# Tuning a nanobody against an Acinetobacter regulator

The target is a helix-turn-helix transcriptional regulator from Acinetobacter, possibly just one domain of it. Every structure and binding effect described here is a computed prediction, not a measurement.

Target: MTYKDEFFPLEGTLFLEKCAALIKEERLSRKLRQQDICEMVNISLSTFKRLEQASPKVELGSFIKVLWYLNILDDISKVLPTPNKDIDSQRVRLKKISWEDF

Starting nanobody: QVQLQESGGGLVQAGGSLRLSCKASGITLSNYDTTWYRQAPGKERELVALIKSNGQTLTVDSVKGRFTISRDNVQNTVYLEMNNLKPEDTAVYYCNAYLSRTREDYWGQGTQVTVSS

In silico complex, binder last:
Amino acid sequence: MTYKDEFFPLEGTLFLEKCAALIKEERLSRKLRQQDICEMVNISLSTFKRLEQASPKVELGSFIKVLWYLNILDDISKVLPTPNKDIDSQRVRLKKISWEDF
Amino acid sequence: QVQLQESGGGLVQAGGSLRLSCKASGITLSNYDTTWYRQAPGKERELVALIKSNGQTLTVDSVKGRFTISRDNVQNTVYLEMNNLKPEDTAVYYCNAYLSRTREDYWGQGTQVTVSS
């Protein structure tokens, strides 16, 4: 019996911790309560608290909305390379492998 | 000197309308995120509406459909158009300009809005 392991990369943990610290820093520099941001971008307080705790289980849309509100999202987007616009016409077809007994 | 000046407040009956203005000097508001806040007596300050430097806007659910934020770049002024006013909208309304890159945080003096029932 084979189970899929729960994997989360260390670099992902470090990234989320950095995002959580930036979110808290930007919120405090604007003198905002957590609830203030929650009401503006329509997320629950428990979700926001998990964001500032670097939880990897927060819904992606909630994470993006908070990054957007605090102007962190633009900084992240600027470091991503521009995608090749021909990519939409490309497909990958995986070769099916016949299995055999060992 | 950076100065934000709110105006347009006053006394209005429920169901009425007001348009608040936040005129800036010393900064160009199109470079800032501009937020309207309000604070009623004995209550904590709350956000009402935001216009980001790029022109995107957002309003809190409690005023959605009644309040509209906008910016006039020629006049260097941000507006809050308030329609169908309710007594619970009674508060001092404050304009805030924030620039994340430099952590600049400017506030106006506020303008009183009073909605009678």

Numbering runs sequentially along each chain, without an antibody scheme. The nanobody's CDR2 lies against target W68 and Y69, its CDR3 meets the helix carrying target E25, E26, S29 and R30, and D33 in CDR1 reaches target N71. Framework residues cover target L32, R33, D36 and M40. Every swap is in the nanobody, made on the best design so far.

## Variant 1: L58V and T59A

In CDR2, L58 rests on target M40, V41 and W68, while T59 has no steady contact. Predicted affinity rises, and both swaps stay. V58 still meets M40 and W68, and A59 grazes M40. Smaller side chains may fit this hydrophobic patch better, though either swap could be responsible.

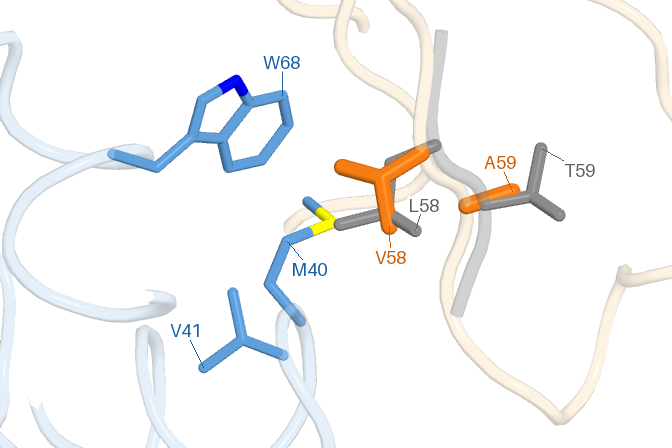
L58V and T59A by target M40, V41 and W68, with old side chains gray, new ones orange and target residues blue. Only one of the repeated predictions is pictured each time, with dashes for its possible hydrogen bonds; a bond that most other predictions lack is treated as absent in the text.

## Variant 2: Q56N and R103Q

Q56 in CDR2 hydrogen-bonds to target W68 and lies against it. R103 in CDR3 pairs with target E25 and touches S29. The pair is predicted to be harmful and is dropped. N56 only brushes W68, Q103 only brushes S29, and nanobody S100 loses its bond to target N71. Lost reach and lost charge may both matter.

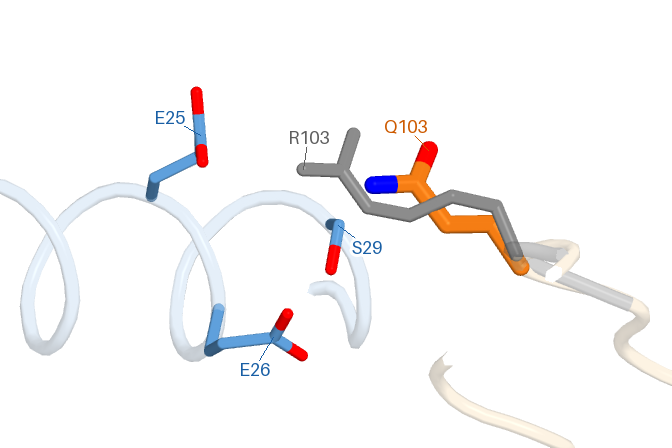
R103Q beside target E25, E26 and S29.

## Variant 3: L29F

L29 in CDR1 has no lasting contact with the target. The swap is predicted to be harmless but brings no gain, so leucine stays. F29 makes no steady contact either, which probably explains the tie.

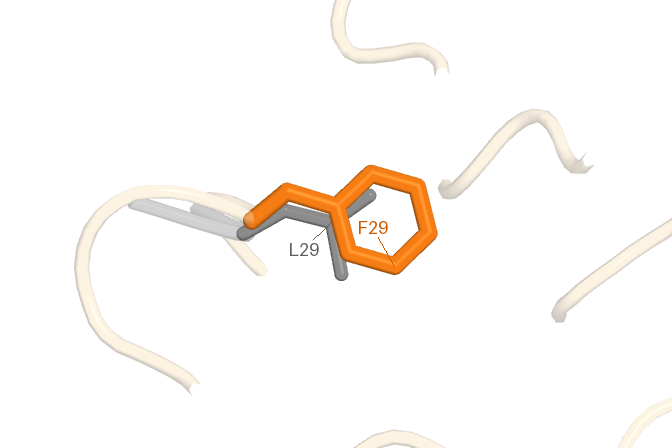
L29F, with no target residue close enough to draw.

## Variant 4: L50M

L50 in CDR2 sits against target Y69. Methionine is predicted to be helpful and is carried forward. It keeps that contact, while nanobody V58 now also reaches Y69 and V60 meets target E39. A flexible, unbranched side chain may let its neighbours settle closer.

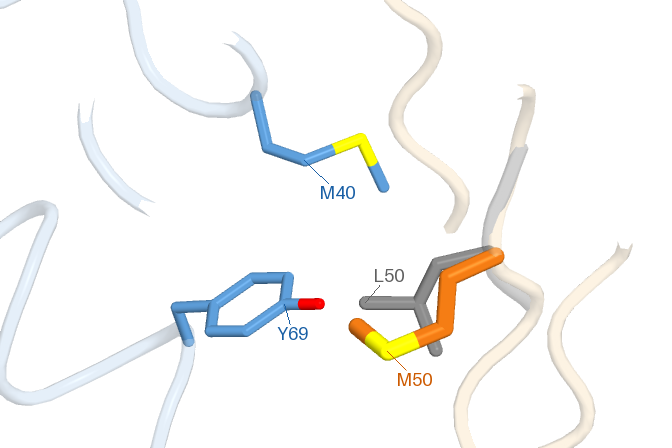
L50M near target M40 and Y69.

## Variant 5: V58N and Y98D

V58 touches target M40, W68 and Y69. Y98 in CDR3 hydrogen-bonds to target S29 and leans on R30. Predicted affinity falls sharply, and neither swap is kept. The modelled complex is too uncertain to read contacts from. Trading nonpolar surface for small polar groups at both sites is a plausible cause.

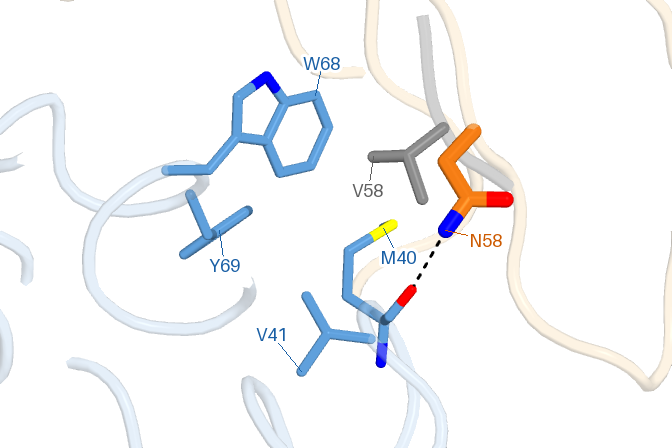
V58N among target M40, V41, W68 and Y69.

## Variant 6: K52Q and S100V

K52 in CDR2 lies on target W68, hydrogen-bonding to its backbone and to N71. S100 in CDR3 bonds to target R30 and N71. Together the swaps are predicted to be very harmful and are discarded. Q52 still holds W68 and V100 touches target E26 and N71, but neither bonds to N71. A new salt bridge from nanobody R101 to target D75 apparently cannot compensate.

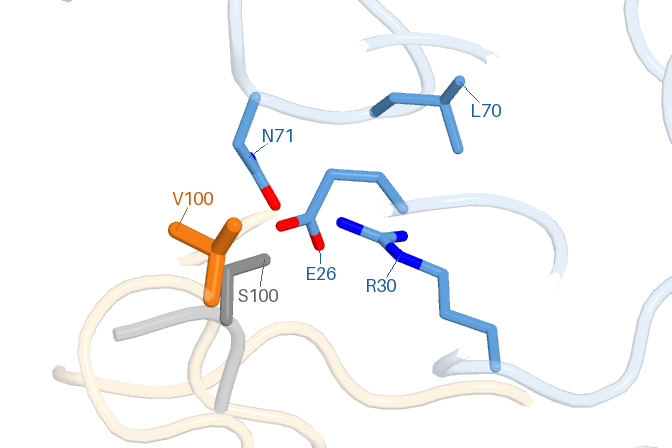
S100V near target E26, R30, L70 and N71.

## Variant 7: D33N and Y98H

Nanobody D33 forms a salt bridge with target R30 and a hydrogen bond with N71, while Y98 holds target S29 and R30. Predicted affinity falls steeply, so both swaps go. No reliable binding arrangement emerges. Asparagine lacks the charge and histidine has a smaller ring, so both may loosen the grip on R30.

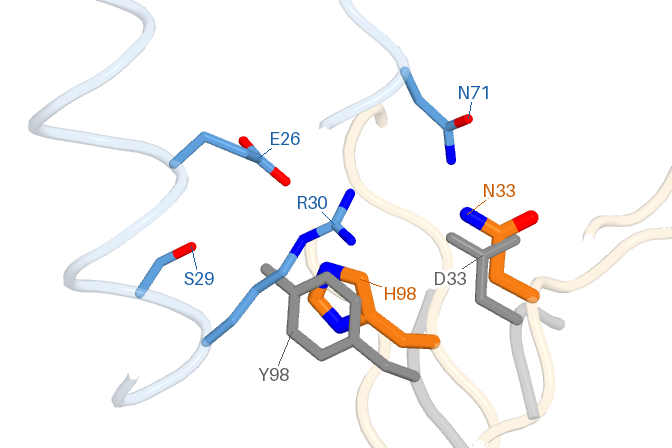
Y98H and D33N by target E26, S29, R30 and N71.

## Variant 8: E104D

E104 in CDR3 makes no stable target contact. Predicted affinity holds about level, and glutamate remains. D104 keeps the charge and also stays off the target, so probably little changes.

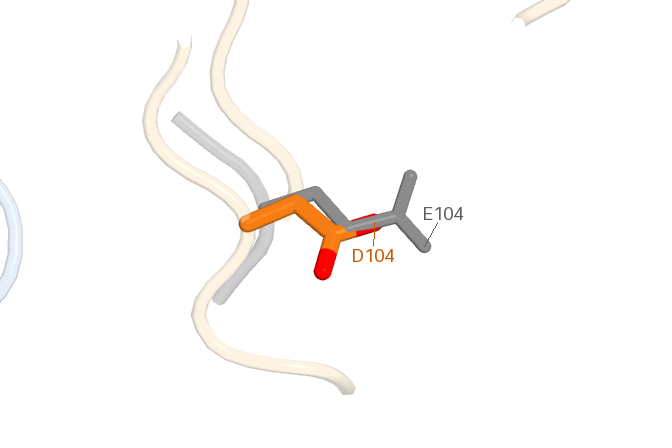
E104D, with no target residue near enough to show.

## Variant 9: L99A and D105S

In CDR3, L99 has no steady contact, while D105 forms a salt bridge with target K31. The pair is predicted to be helpful and joins the best design so far. Neither new residue steadily touches the target, and the bridge is gone. The contacts do not explain this gain.

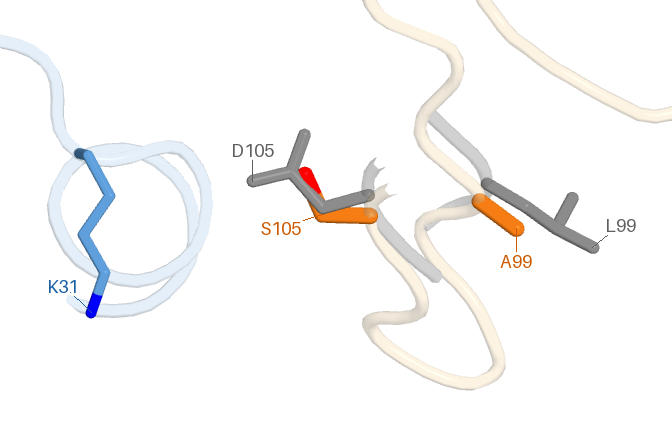
D105S and L99A, shown with target K31.

## Variant 10: K52G and R103K

Nanobody K52 holds target W68 and N71, while R103 bridges to target E25 and E26 and touches S29. Predicted affinity falls a long way, and the variant is set aside. G52 loses its hold entirely, and K103 keeps only E26. Framework contacts with target L32 and N42 vanish too, suggesting a wider loosening.

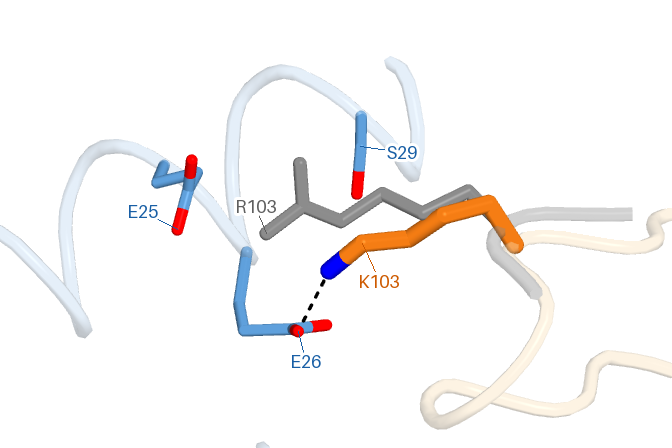
R103K beside target E25, E26 and S29.

## Variant 11: K52Y

This time nanobody K52, with its links to target W68 and N71, changes alone. Tyrosine is predicted to be severely harmful, so lysine stays. The nanobody cannot be placed with confidence. A rigid ring probably cannot copy lysine's slender chain and charged, hydrogen-bonding tip.

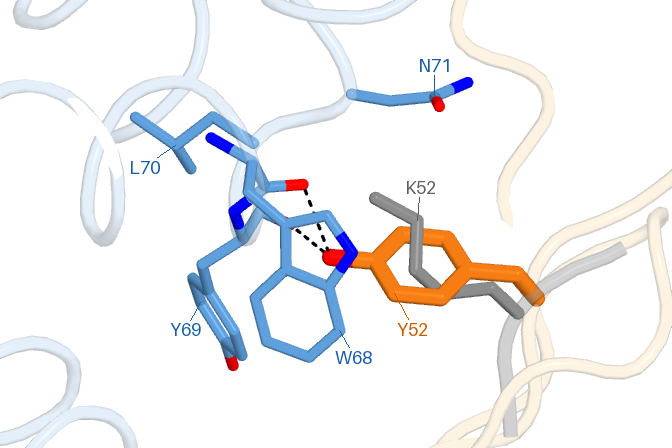
K52Y near target W68, Y69, L70 and N71.

## Variant 12: M50R and R103H

Nanobody M50 rests on target Y69, and R103 engages target E25, E26 and S29. A large fall in predicted affinity rules this pair out. No dependable complex is modelled. Arginine may bury a charge near target R30, while the shorter, mostly neutral histidine is a poor partner for glutamates.

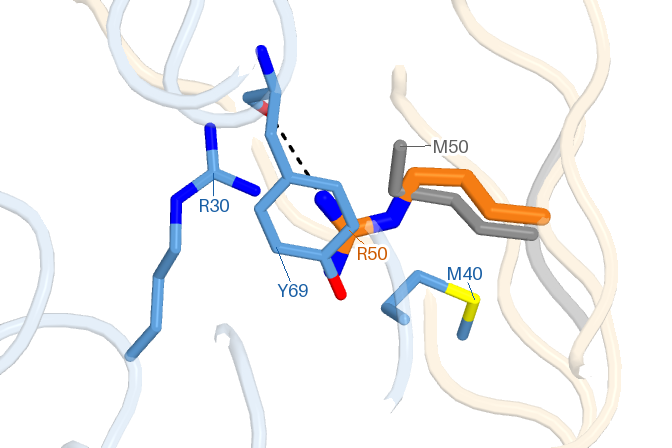
M50R near target R30, M40 and Y69.

## Variant 13: Y98R

Nanobody Y98 now hydrogen-bonds to target E26 and S29 and lies against S29 and R30. Predicted affinity falls, and tyrosine is retained. R98 gains a salt bridge with E26 but puts positive charge beside R30, which loses its bridge to nanobody D33. Those costs may outweigh the gain.

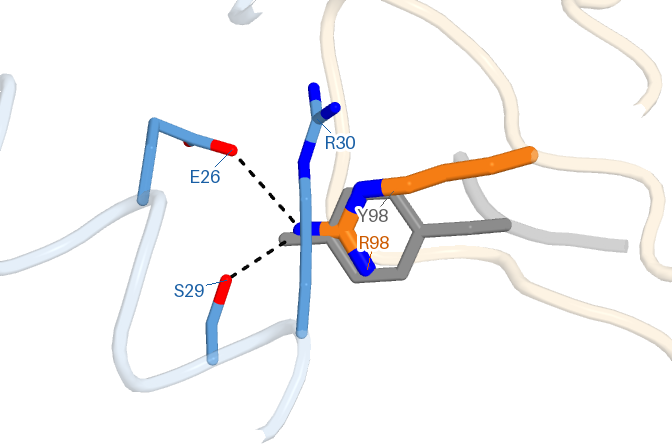
Y98R among target E26, S29 and R30.

## Variant 14: Y98D and R103V

Nanobody Y98 contacts target E26, S29 and R30, and R103 pairs with target E25 and E26. The combination is predicted to be harmful and is not adopted. D98 only rests against R30, and V103 loses touch with the target. A new backbone hydrogen bond from nanobody R101 to E26 seems too little in exchange.

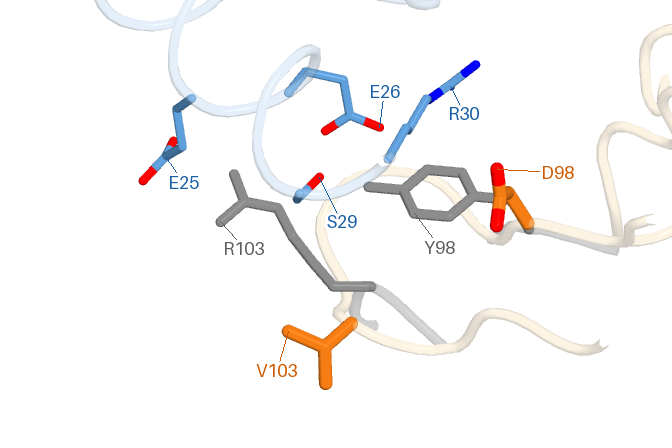
Y98D and R103V by target E25, E26, S29 and R30.

## Variant 15: Y98Q

Nanobody Y98, spanning target E26, S29 and R30, becomes a neutral amide. Predicted affinity falls heavily, and the swap is rejected. Q98 touches only R30, and nanobody D33 again loses its salt bridge. Tyrosine's ring and hydroxyl together seem to organize this region, though the contacts leave unclear why glutamine fares worse than the preceding double swap.

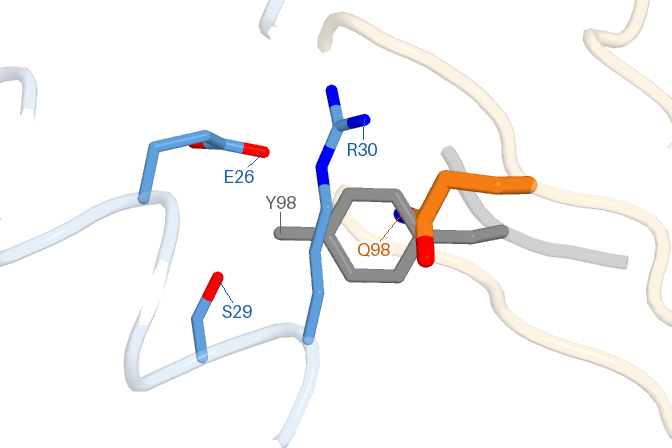
Y98Q among target E26, S29 and R30.

## Variant 16: K52R and S100G

Nanobody K52 bonds to target W68 and N71, and S100 to target R30 and N71. These swaps are predicted to be harmful and are left behind. R52 engages target W68 and Y69 but leaves N71, while G100 only skims the surface. Nanobody Q56 loses its bond to W68, and D33 its bridge to R30. Keeping a positive charge at 52 seems insufficient once this network unravels.

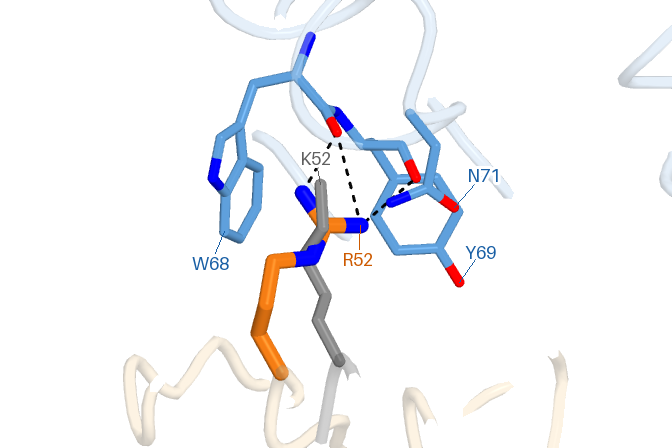
K52R near target W68, Y69 and N71.

## The resulting design

The best design overall is variant 9, carrying L50M, L58V, T59A, L99A and D105S. Its predicted affinity is far above the start's, and its interface is modelled with confidence.

Final nanobody: QVQLQESGGGLVQAGGSLRLSCKASGITLSNYDTTWYRQAPGKERELVAMIKSNGQTVAVDSVKGRFTISRDNVQNTVYLEMNNLKPEDTAVYYCNAYASRTRESYWGQGTQVTVSS

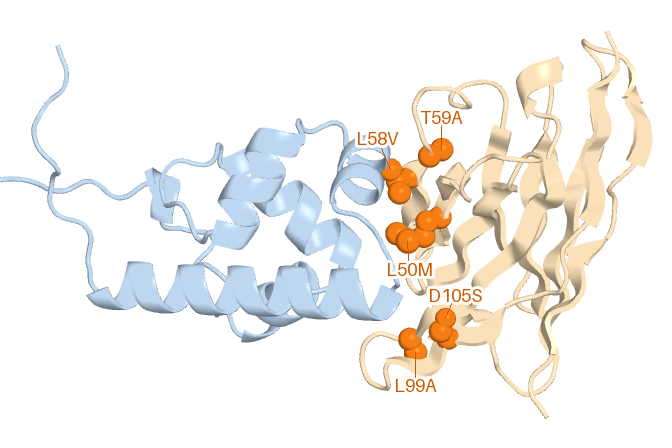
The final complex, with the target pale blue, the nanobody pale orange and side chains changed from the start as orange spheres.

## What this target wants

The predictions favor nonpolar cover over target M40, W68 and Y69, supplied by nanobody L47, M50, V58 and V60. They also favor a polar network around target R30 and N71: an acid at nanobody position 33, lysine at 52 and a small hydroxyl at 100. Tyrosine at 98 and arginine at 103 suit the target's E25 to R30 stretch, and glutamine at 56 reaches target W68.

The evidence is firmest for nanobody K52 and Y98, where even single swaps lower predicted affinity. Most other preferences rest on paired swaps or modelled contacts. Nanobody positions 29 and 104 tolerate the conservative changes tried, and the salt bridge to target K31 looks dispensable.

The predictions argue against polar or charged side chains at nanobody positions 50 and 58, extra positive charge beside target R30, and giving up hydrogen bonds to target N71.